User: What chemical problem does a binder face on this target, a ribosomal protein eL8/eL30/eS12/Gadd45 domain-containing protein?

Target: MPGNILFALSLCRKAGALVMGFDSVKDSVGKGKAQLVLCAGDLSEGTRRRVGAFCEDWVEVADLPETQFALAQISKKTTGVFAVTDPELAKLCRKNLAAQAANQKEERPCQ

Starting minibinder: NERERIIKEIKDLIETYILLKARLRRKIAEKAASGGGEEGEELEREIETLKDVLQEIADQIRYLQSLLQ

Predicted complex (target, then binder):
Amino acid sequence: MPGNILFALSLCRKAGALVMGFDSVKDSVGKGKAQLVLCAGDLSEGTRRRVGAFCEDWVEVADLPETQFALAQISKKTTGVFAVTDPELAKLCRKNLAAQAANQKEERPCQ
Amino acid sequence: NERERIIKEIKDLIETYILLKARLRRKIAEKAASGGGEEGEELEREIETLKDVLQEIADQIRYLQSLLQ
């Protein structure tokens, strides 16, 4: 469907621009390579807080509606923390996430 | 509505395609200007990767266009 973040992430993986796993993502952010950090929808509060801490104001963090199980189709392993290192693919990811959020609001009455 | 969402997705994919295609052309020119060796091999790997990514984007665009028929 339109706005499918899983397709955008599969492009990132194919491009070699998808960093997967808490430690690898933290390293990518520290080296200034991460353009966008993504967290699975079922990530624990503690882990999500740690991701926010190491990203601070340097890298945008976005929460995915997908669970770690659903994301395993892309990552080949169960992990809830990802980073995109390609600026153009990060833009596509942001656009897809915005489209998904807009679709959810259309399905429910707005204010 | 659903048609408008599909059209928007296609537009976003075309924009990404155009930017990555320009990157591909630049890499091809760089490889042609290289003397080979490790630099040339790395550029060739990057070129192959970009071609694969562009093919996936093109396939997705065609799929989405078929939904508008």

Reply: It must cover a greasy, mostly helical patch while accommodating charges of both signs. The target's Phe7, Leu11, Ala15 and Leu92 lie among basic Lys14, Lys91 and Lys95 and acidic Asp86 and Glu88, and the binder lays two helices against them. All structures here are computed models, and every binding outcome is a prediction rather than a measurement. Each variant is compared with the reference, the best design so far, initially the starting sequence.

User: What happens with methionine in place of the binder's Glu9 and leucine in place of its Gln60?

Reply: The pair is predicted to be severely damaging. Glu9, on the first helix, hydrogen-bonds to the backbone of the target's Gly3, whereas methionine finds no stable partner. On the second helix, Leu60 keeps glutamine's contact with the target's Phe7 and adds Leu11. Either substitution could be responsible.

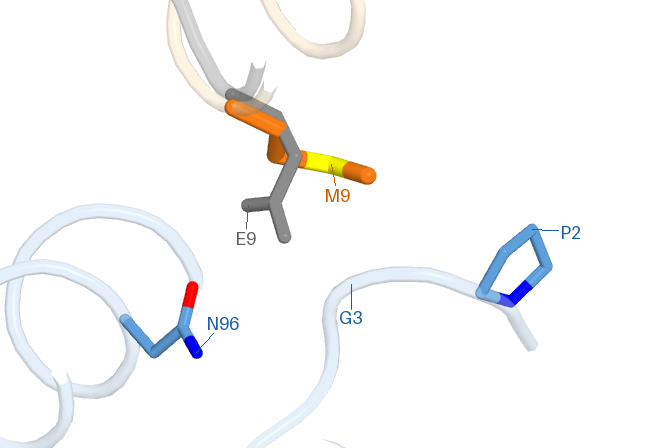
Methionine in place of Glu9, with the old side chain gray, the new one orange, and target residues Pro2, Gly3 and Asn96 blue. Here and below, any dashes link polar atoms that lie close in one sampled model; some don't hold up in repeat predictions, and the text doesn't count them.

User: And phenylalanine in place of Gln60, alone?

Reply: This too is predicted to be severely damaging. Both side chains rest against the target's Phe7, so the contacts do not explain the loss. Pairing aromatic rings is no guarantee of improvement.

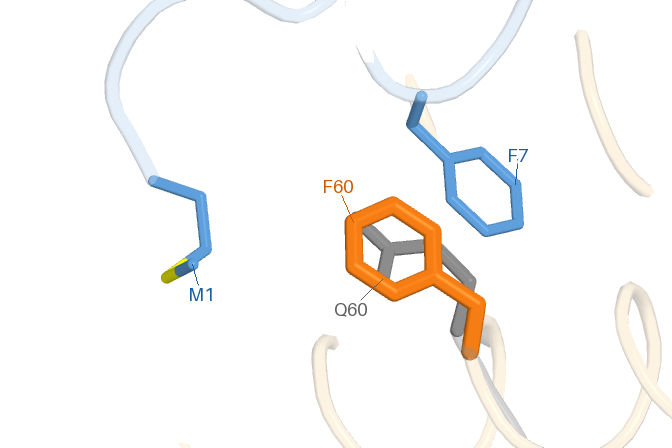
Phenylalanine in place of Gln60, near target Met1 and Phe7.

User: What about valine in place of Ile57?

Reply: The variant is predicted to be highly damaging. Valine still meets the target's Leu11 from the second helix, but it is one carbon smaller and may fill this hydrophobic space less snugly.

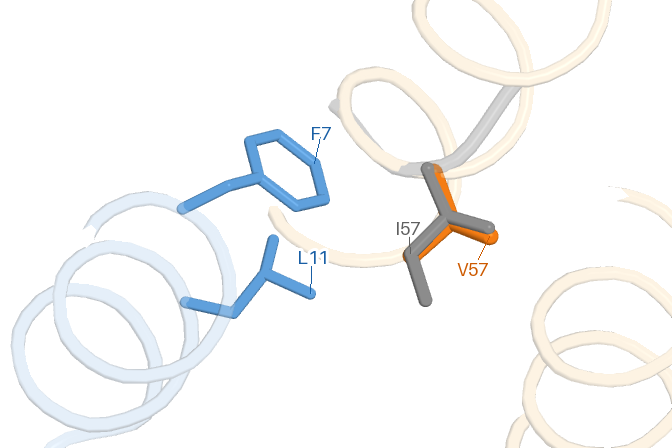
Valine in place of Ile57, near target Phe7 and Leu11.

User: Glycine in place of Arg5, with tyrosine in place of Glu15?

Reply: These are predicted to be tolerated, with no appreciable change, so the reference stays. On the first helix, glycine gives up arginine's contact with the target's Pro2, its hydrogen bond to Asn103 and its salt bridge to Glu106. Tyrosine only grazes the target's Lys95, with which Glu15 pairs. These polar links seem dispensable, perhaps because water competes for them.

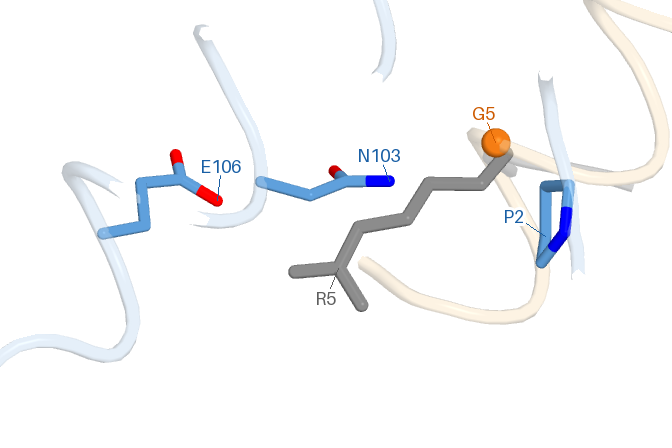
Glycine in place of Arg5, near target Pro2, Asn103 and Glu106.

User: How does methionine in place of Asp12 fare?

Reply: It is predicted to be tolerated without gain, and is not kept. This first-helix position trades a salt bridge with the target's Lys95 for uncharged contact with Lys95 and Asn96. Elsewhere, the binder's Leu13 reaches the target's Phe7, while Arg5 loses its hydrogen bond to the target's Asn103. The changes may offset each other.

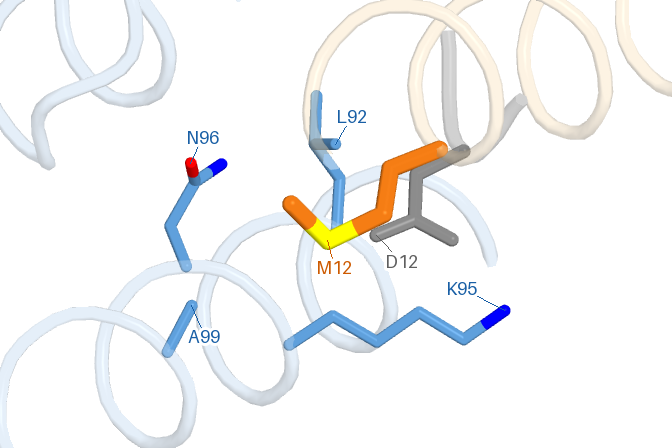
Methionine in place of Asp12, near target Leu92, Lys95, Asn96 and Ala99.

User: Arginine in place of Leu19?

Reply: That is predicted to be advantageous, and the variant becomes the reference. Leucine, on the first helix, lies against the target's Glu88 without answering its charge. Arginine preserves that contact and adds a salt bridge, which probably outweighs repulsion from the target's nearby Lys91.

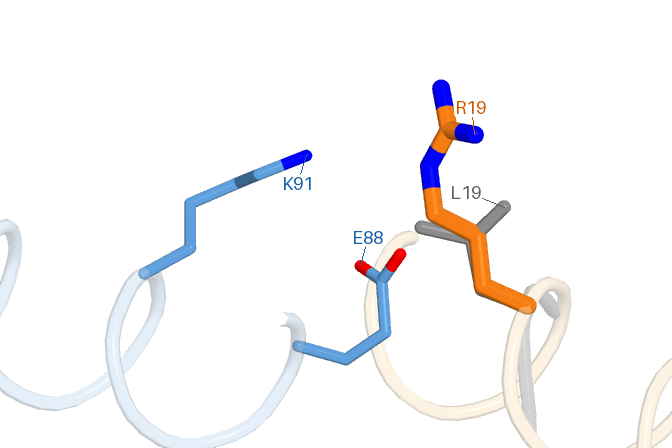
Arginine in place of Leu19, near target Glu88 and Lys91.

User: With Arg19 present, what does methionine in place of Asp12 do?

Reply: Again it is predicted to be tolerated, leaving the reference unchanged. Here Asp12 touches the target's Lys95 without a salt bridge, and methionine does likewise, suggesting that the negative charge is optional.

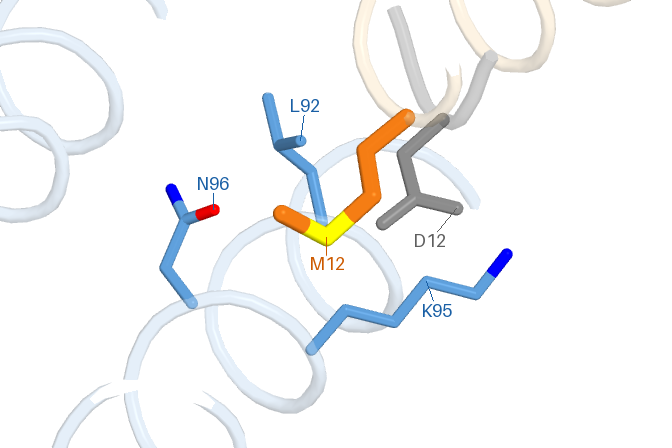
Methionine in place of Asp12, near target Leu92, Lys95 and Asn96.

User: Glutamate in place of Gln60?

Reply: The substitution is predicted to be tolerated, with no real difference, and Gln60 stays. Glutamate has nearly the same shape and still rests on the target's Phe7. Given the phenylalanine result, a slim polar side chain may suit this spot.

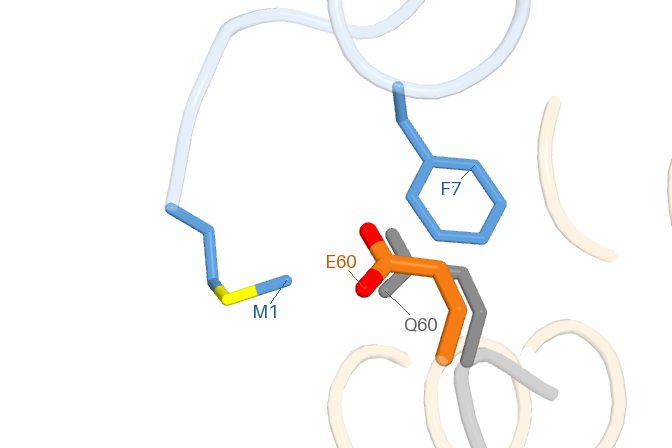
Glutamate in place of Gln60, near target Met1 and Phe7.

User: What of aspartate in place of Thr49, plus tryptophan in place of Glu56?

Reply: Together they are predicted to be severely damaging. In the reference's second helix, Thr49 touches the target's Ala15 and Glu56 forms a salt bridge with its Lys14. The variant has no reliably modelled binding position, so its contacts are unknown. Charge beside the alanine or the bulk of tryptophan could be at fault.

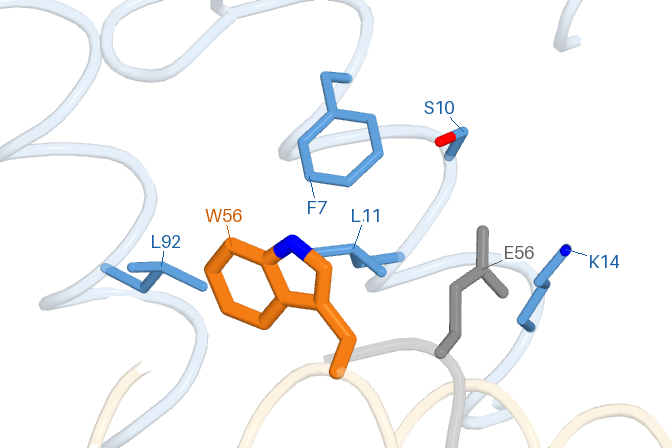
Tryptophan in place of Glu56, near target Phe7, Ser10, Leu11, Lys14 and Leu92.

User: Glutamine in place of Arg19, with tryptophan in place of Gln60?

Reply: This combination is predicted to be damaging. Glutamine still touches the target's Glu88 but loses the salt bridge, while tryptophan takes over the contact with the target's Phe7. Lost charge pairing and added bulk are both plausible causes.

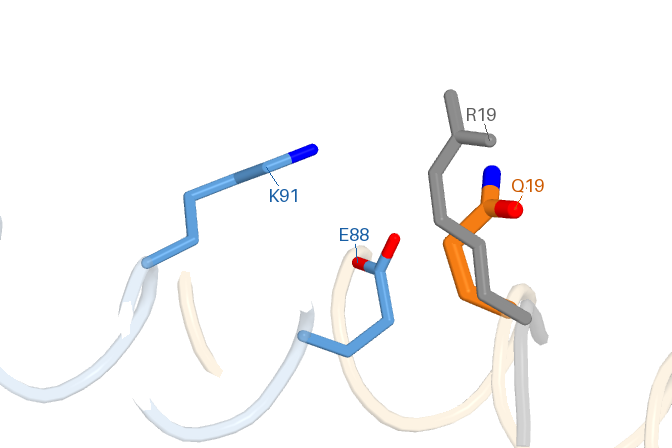
Glutamine in place of Arg19, near target Glu88 and Lys91.

User: Aspartate in place of Glu15?

Reply: The shorter acid is predicted to be tolerated, bringing no benefit, so Glu15 remains. Both acids form a salt bridge with the target's Lys95, whose flexible side chain can presumably adjust.

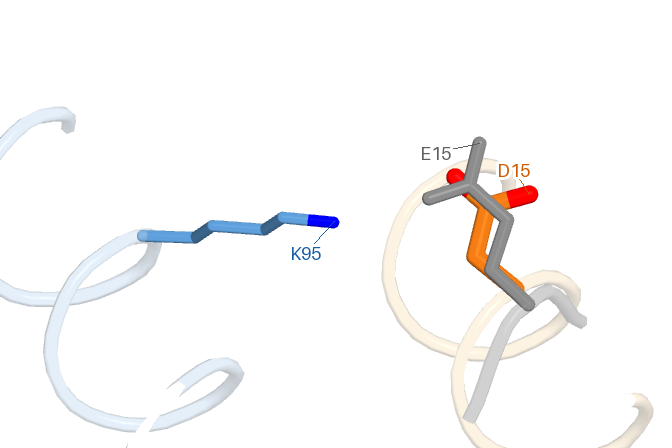
Aspartate in place of Glu15, near target Lys95.

User: Serine in place of Glu2?

Reply: It is predicted to be tolerated, with essentially no effect, and is not adopted. Glu2, at the start of the first helix, touches the target's Met1 in the starting design but has no lasting contact in this reference. Serine has none either.

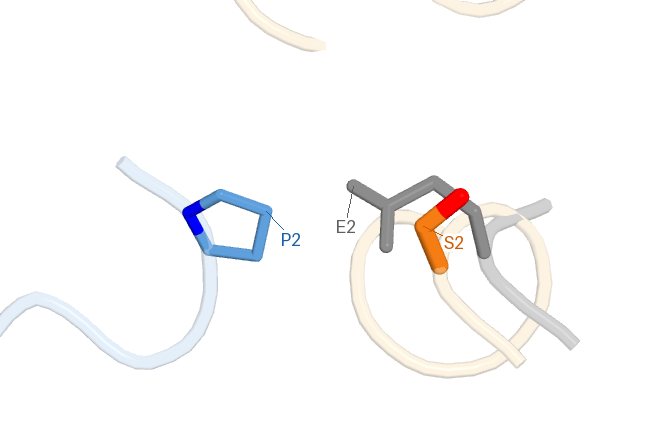
Serine in place of Glu2, near target Pro2.

User: How about glutamate in place of Asp12 and isoleucine in place of Leu20?

Reply: The variant is predicted to be severely damaging. Glu12 gains a salt bridge with the target's Lys95. Further along the first helix, however, Leu20's contact with the target's Glu88 gives way to isoleucine merely brushing Leu89. Branching closer to the backbone may spoil the fit, though this variant cannot separate the two substitutions.

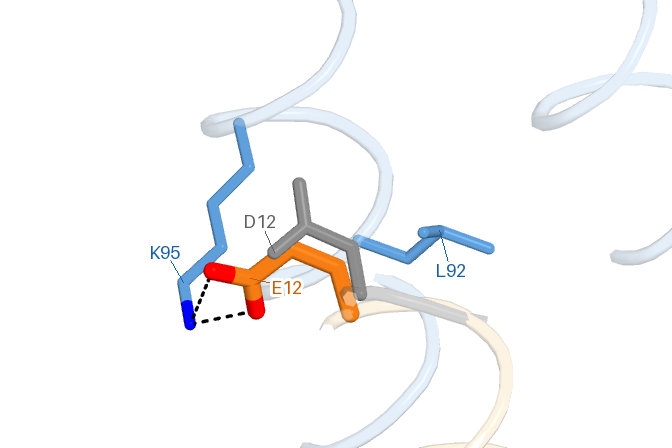
Glutamate in place of Asp12, near target Leu92 and Lys95.

User: Arginine in place of Glu2, with glutamate in place of Arg5?

Reply: The charge swap is predicted to be tolerated, with little change, and the reference stands. Arg2 only skims the target's Met1, where glutamate has no stable contact. Glu5 touches and hydrogen-bonds to the target's Asn103, as arginine does. Asparagine can both donate and accept hydrogen bonds, which may explain why either charge serves.

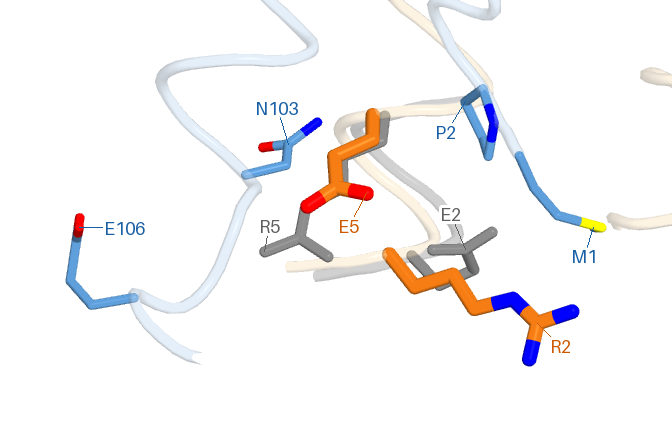
Arginine in place of Glu2 and glutamate in place of Arg5, near target Met1, Pro2, Asn103 and Glu106.

User: Serine in place of Leu20?

Reply: Serine is predicted to be highly damaging. Leucine lies against the target's Glu88, whereas the variant cannot be placed on the target with any certainty. With the isoleucine variant, this suggests that leucine's size and shape matter, either for covering the target or for supporting the binder's helices.

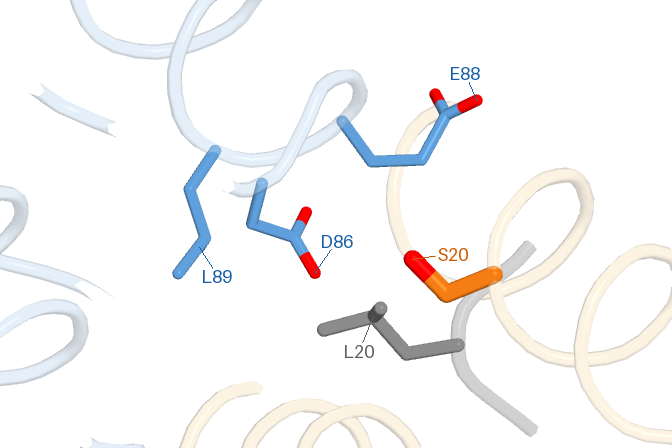
Serine in place of Leu20, near target Asp86, Glu88 and Leu89.

User: And glutamate in place of Asp12, by itself?

Reply: It is predicted to be damaging, though less so than with Ile20. Both acids touch the target's Lys95, and no salt bridge appears this time. The contacts leave the loss unexplained, and length alone cannot account for it, since methionine is tolerated.

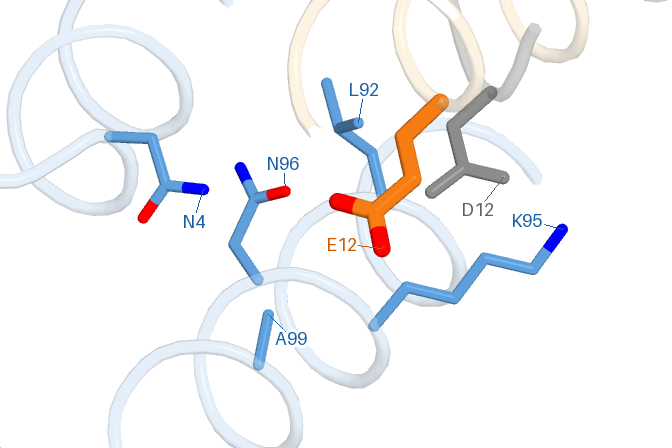
Glutamate in place of Asp12, near target Asn4, Leu92, Lys95, Asn96 and Ala99.

User: Serine in place of Glu9, with leucine in place of Glu56?

Reply: The pair is predicted to be advantageous and is carried into the new reference. Glu9, which by now only grazes the target's Met1, gives way to a serine nestled against the target's Pro2. Leu56 surrenders the salt bridge with the target's Lys14 but keeps touching it and also reaches Leu11, plausibly extending the hydrophobic contact. Meanwhile, the binder's Asp52 gains contact with that lysine, and its Arg5 pairs with the target's Glu107. Neither substitution can be credited alone.

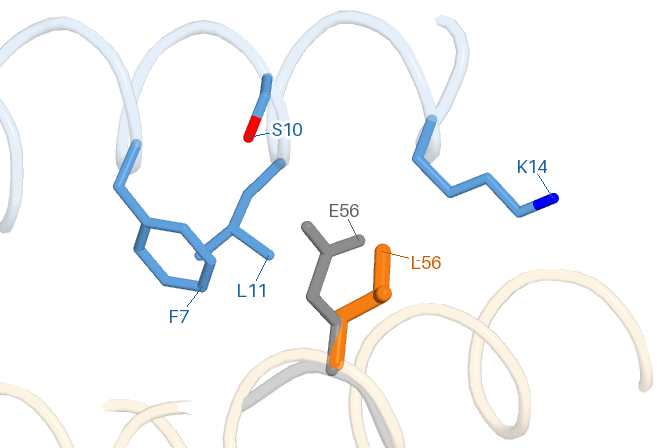
Leucine in place of Glu56, near target Phe7, Ser10, Leu11 and Lys14.

User: Which design is best overall?

Reply: That last variant, carrying Ser9, Arg19 and Leu56. It is predicted to bind far better than the starting design, with a confidently modelled interface.

Final minibinder: NERERIIKSIKDLIETYIRLKARLRRKIAEKAASGGGEEGEELEREIETLKDVLQLIADQIRYLQSLLQ

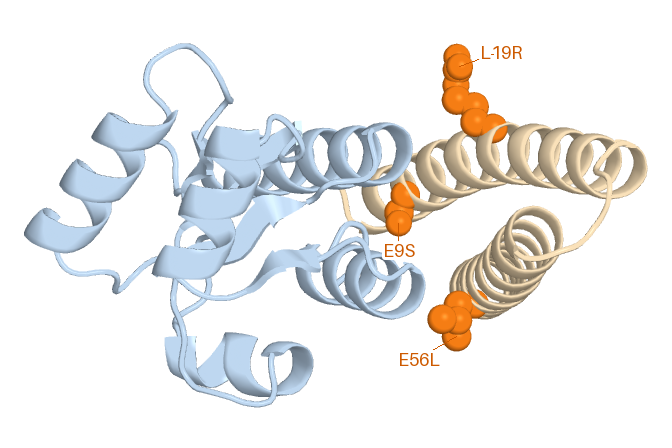
The final complex, with the target pale blue, the binder pale orange, and side chains that differ from the start as orange spheres.

User: So what does this target want from a binder?

Reply: The predictions favor closely fitted aliphatic side chains over the greasy patch: binder Ile57 and Leu56 on the target's Leu11, Leu13 on its Phe7 and Leu92, and Val53 on its Lys14 and Ala15. Leu56 is supported only together with small Ser9, and Leu13 and Val53 are never varied. The predictions also favor leucine at binder position 20 and glutamine or glutamate at 60.

Among the charges, the clearest predicted gain comes from binder Arg19 facing the target's Glu88. The final model also pairs binder Arg23, Asp52 and Glu15 with target Asp86, Lys14 and Lys95, respectively, though positions 2, 5 and 15 appear forgiving.

The predictions argue against valine at binder position 57, serine at 20, phenylalanine at 60 and glutamate at 12. They also disfavor, as pairs, Met9 with Leu60, Asp49 with Trp56, Gln19 with Trp60, and Glu12 with Ile20.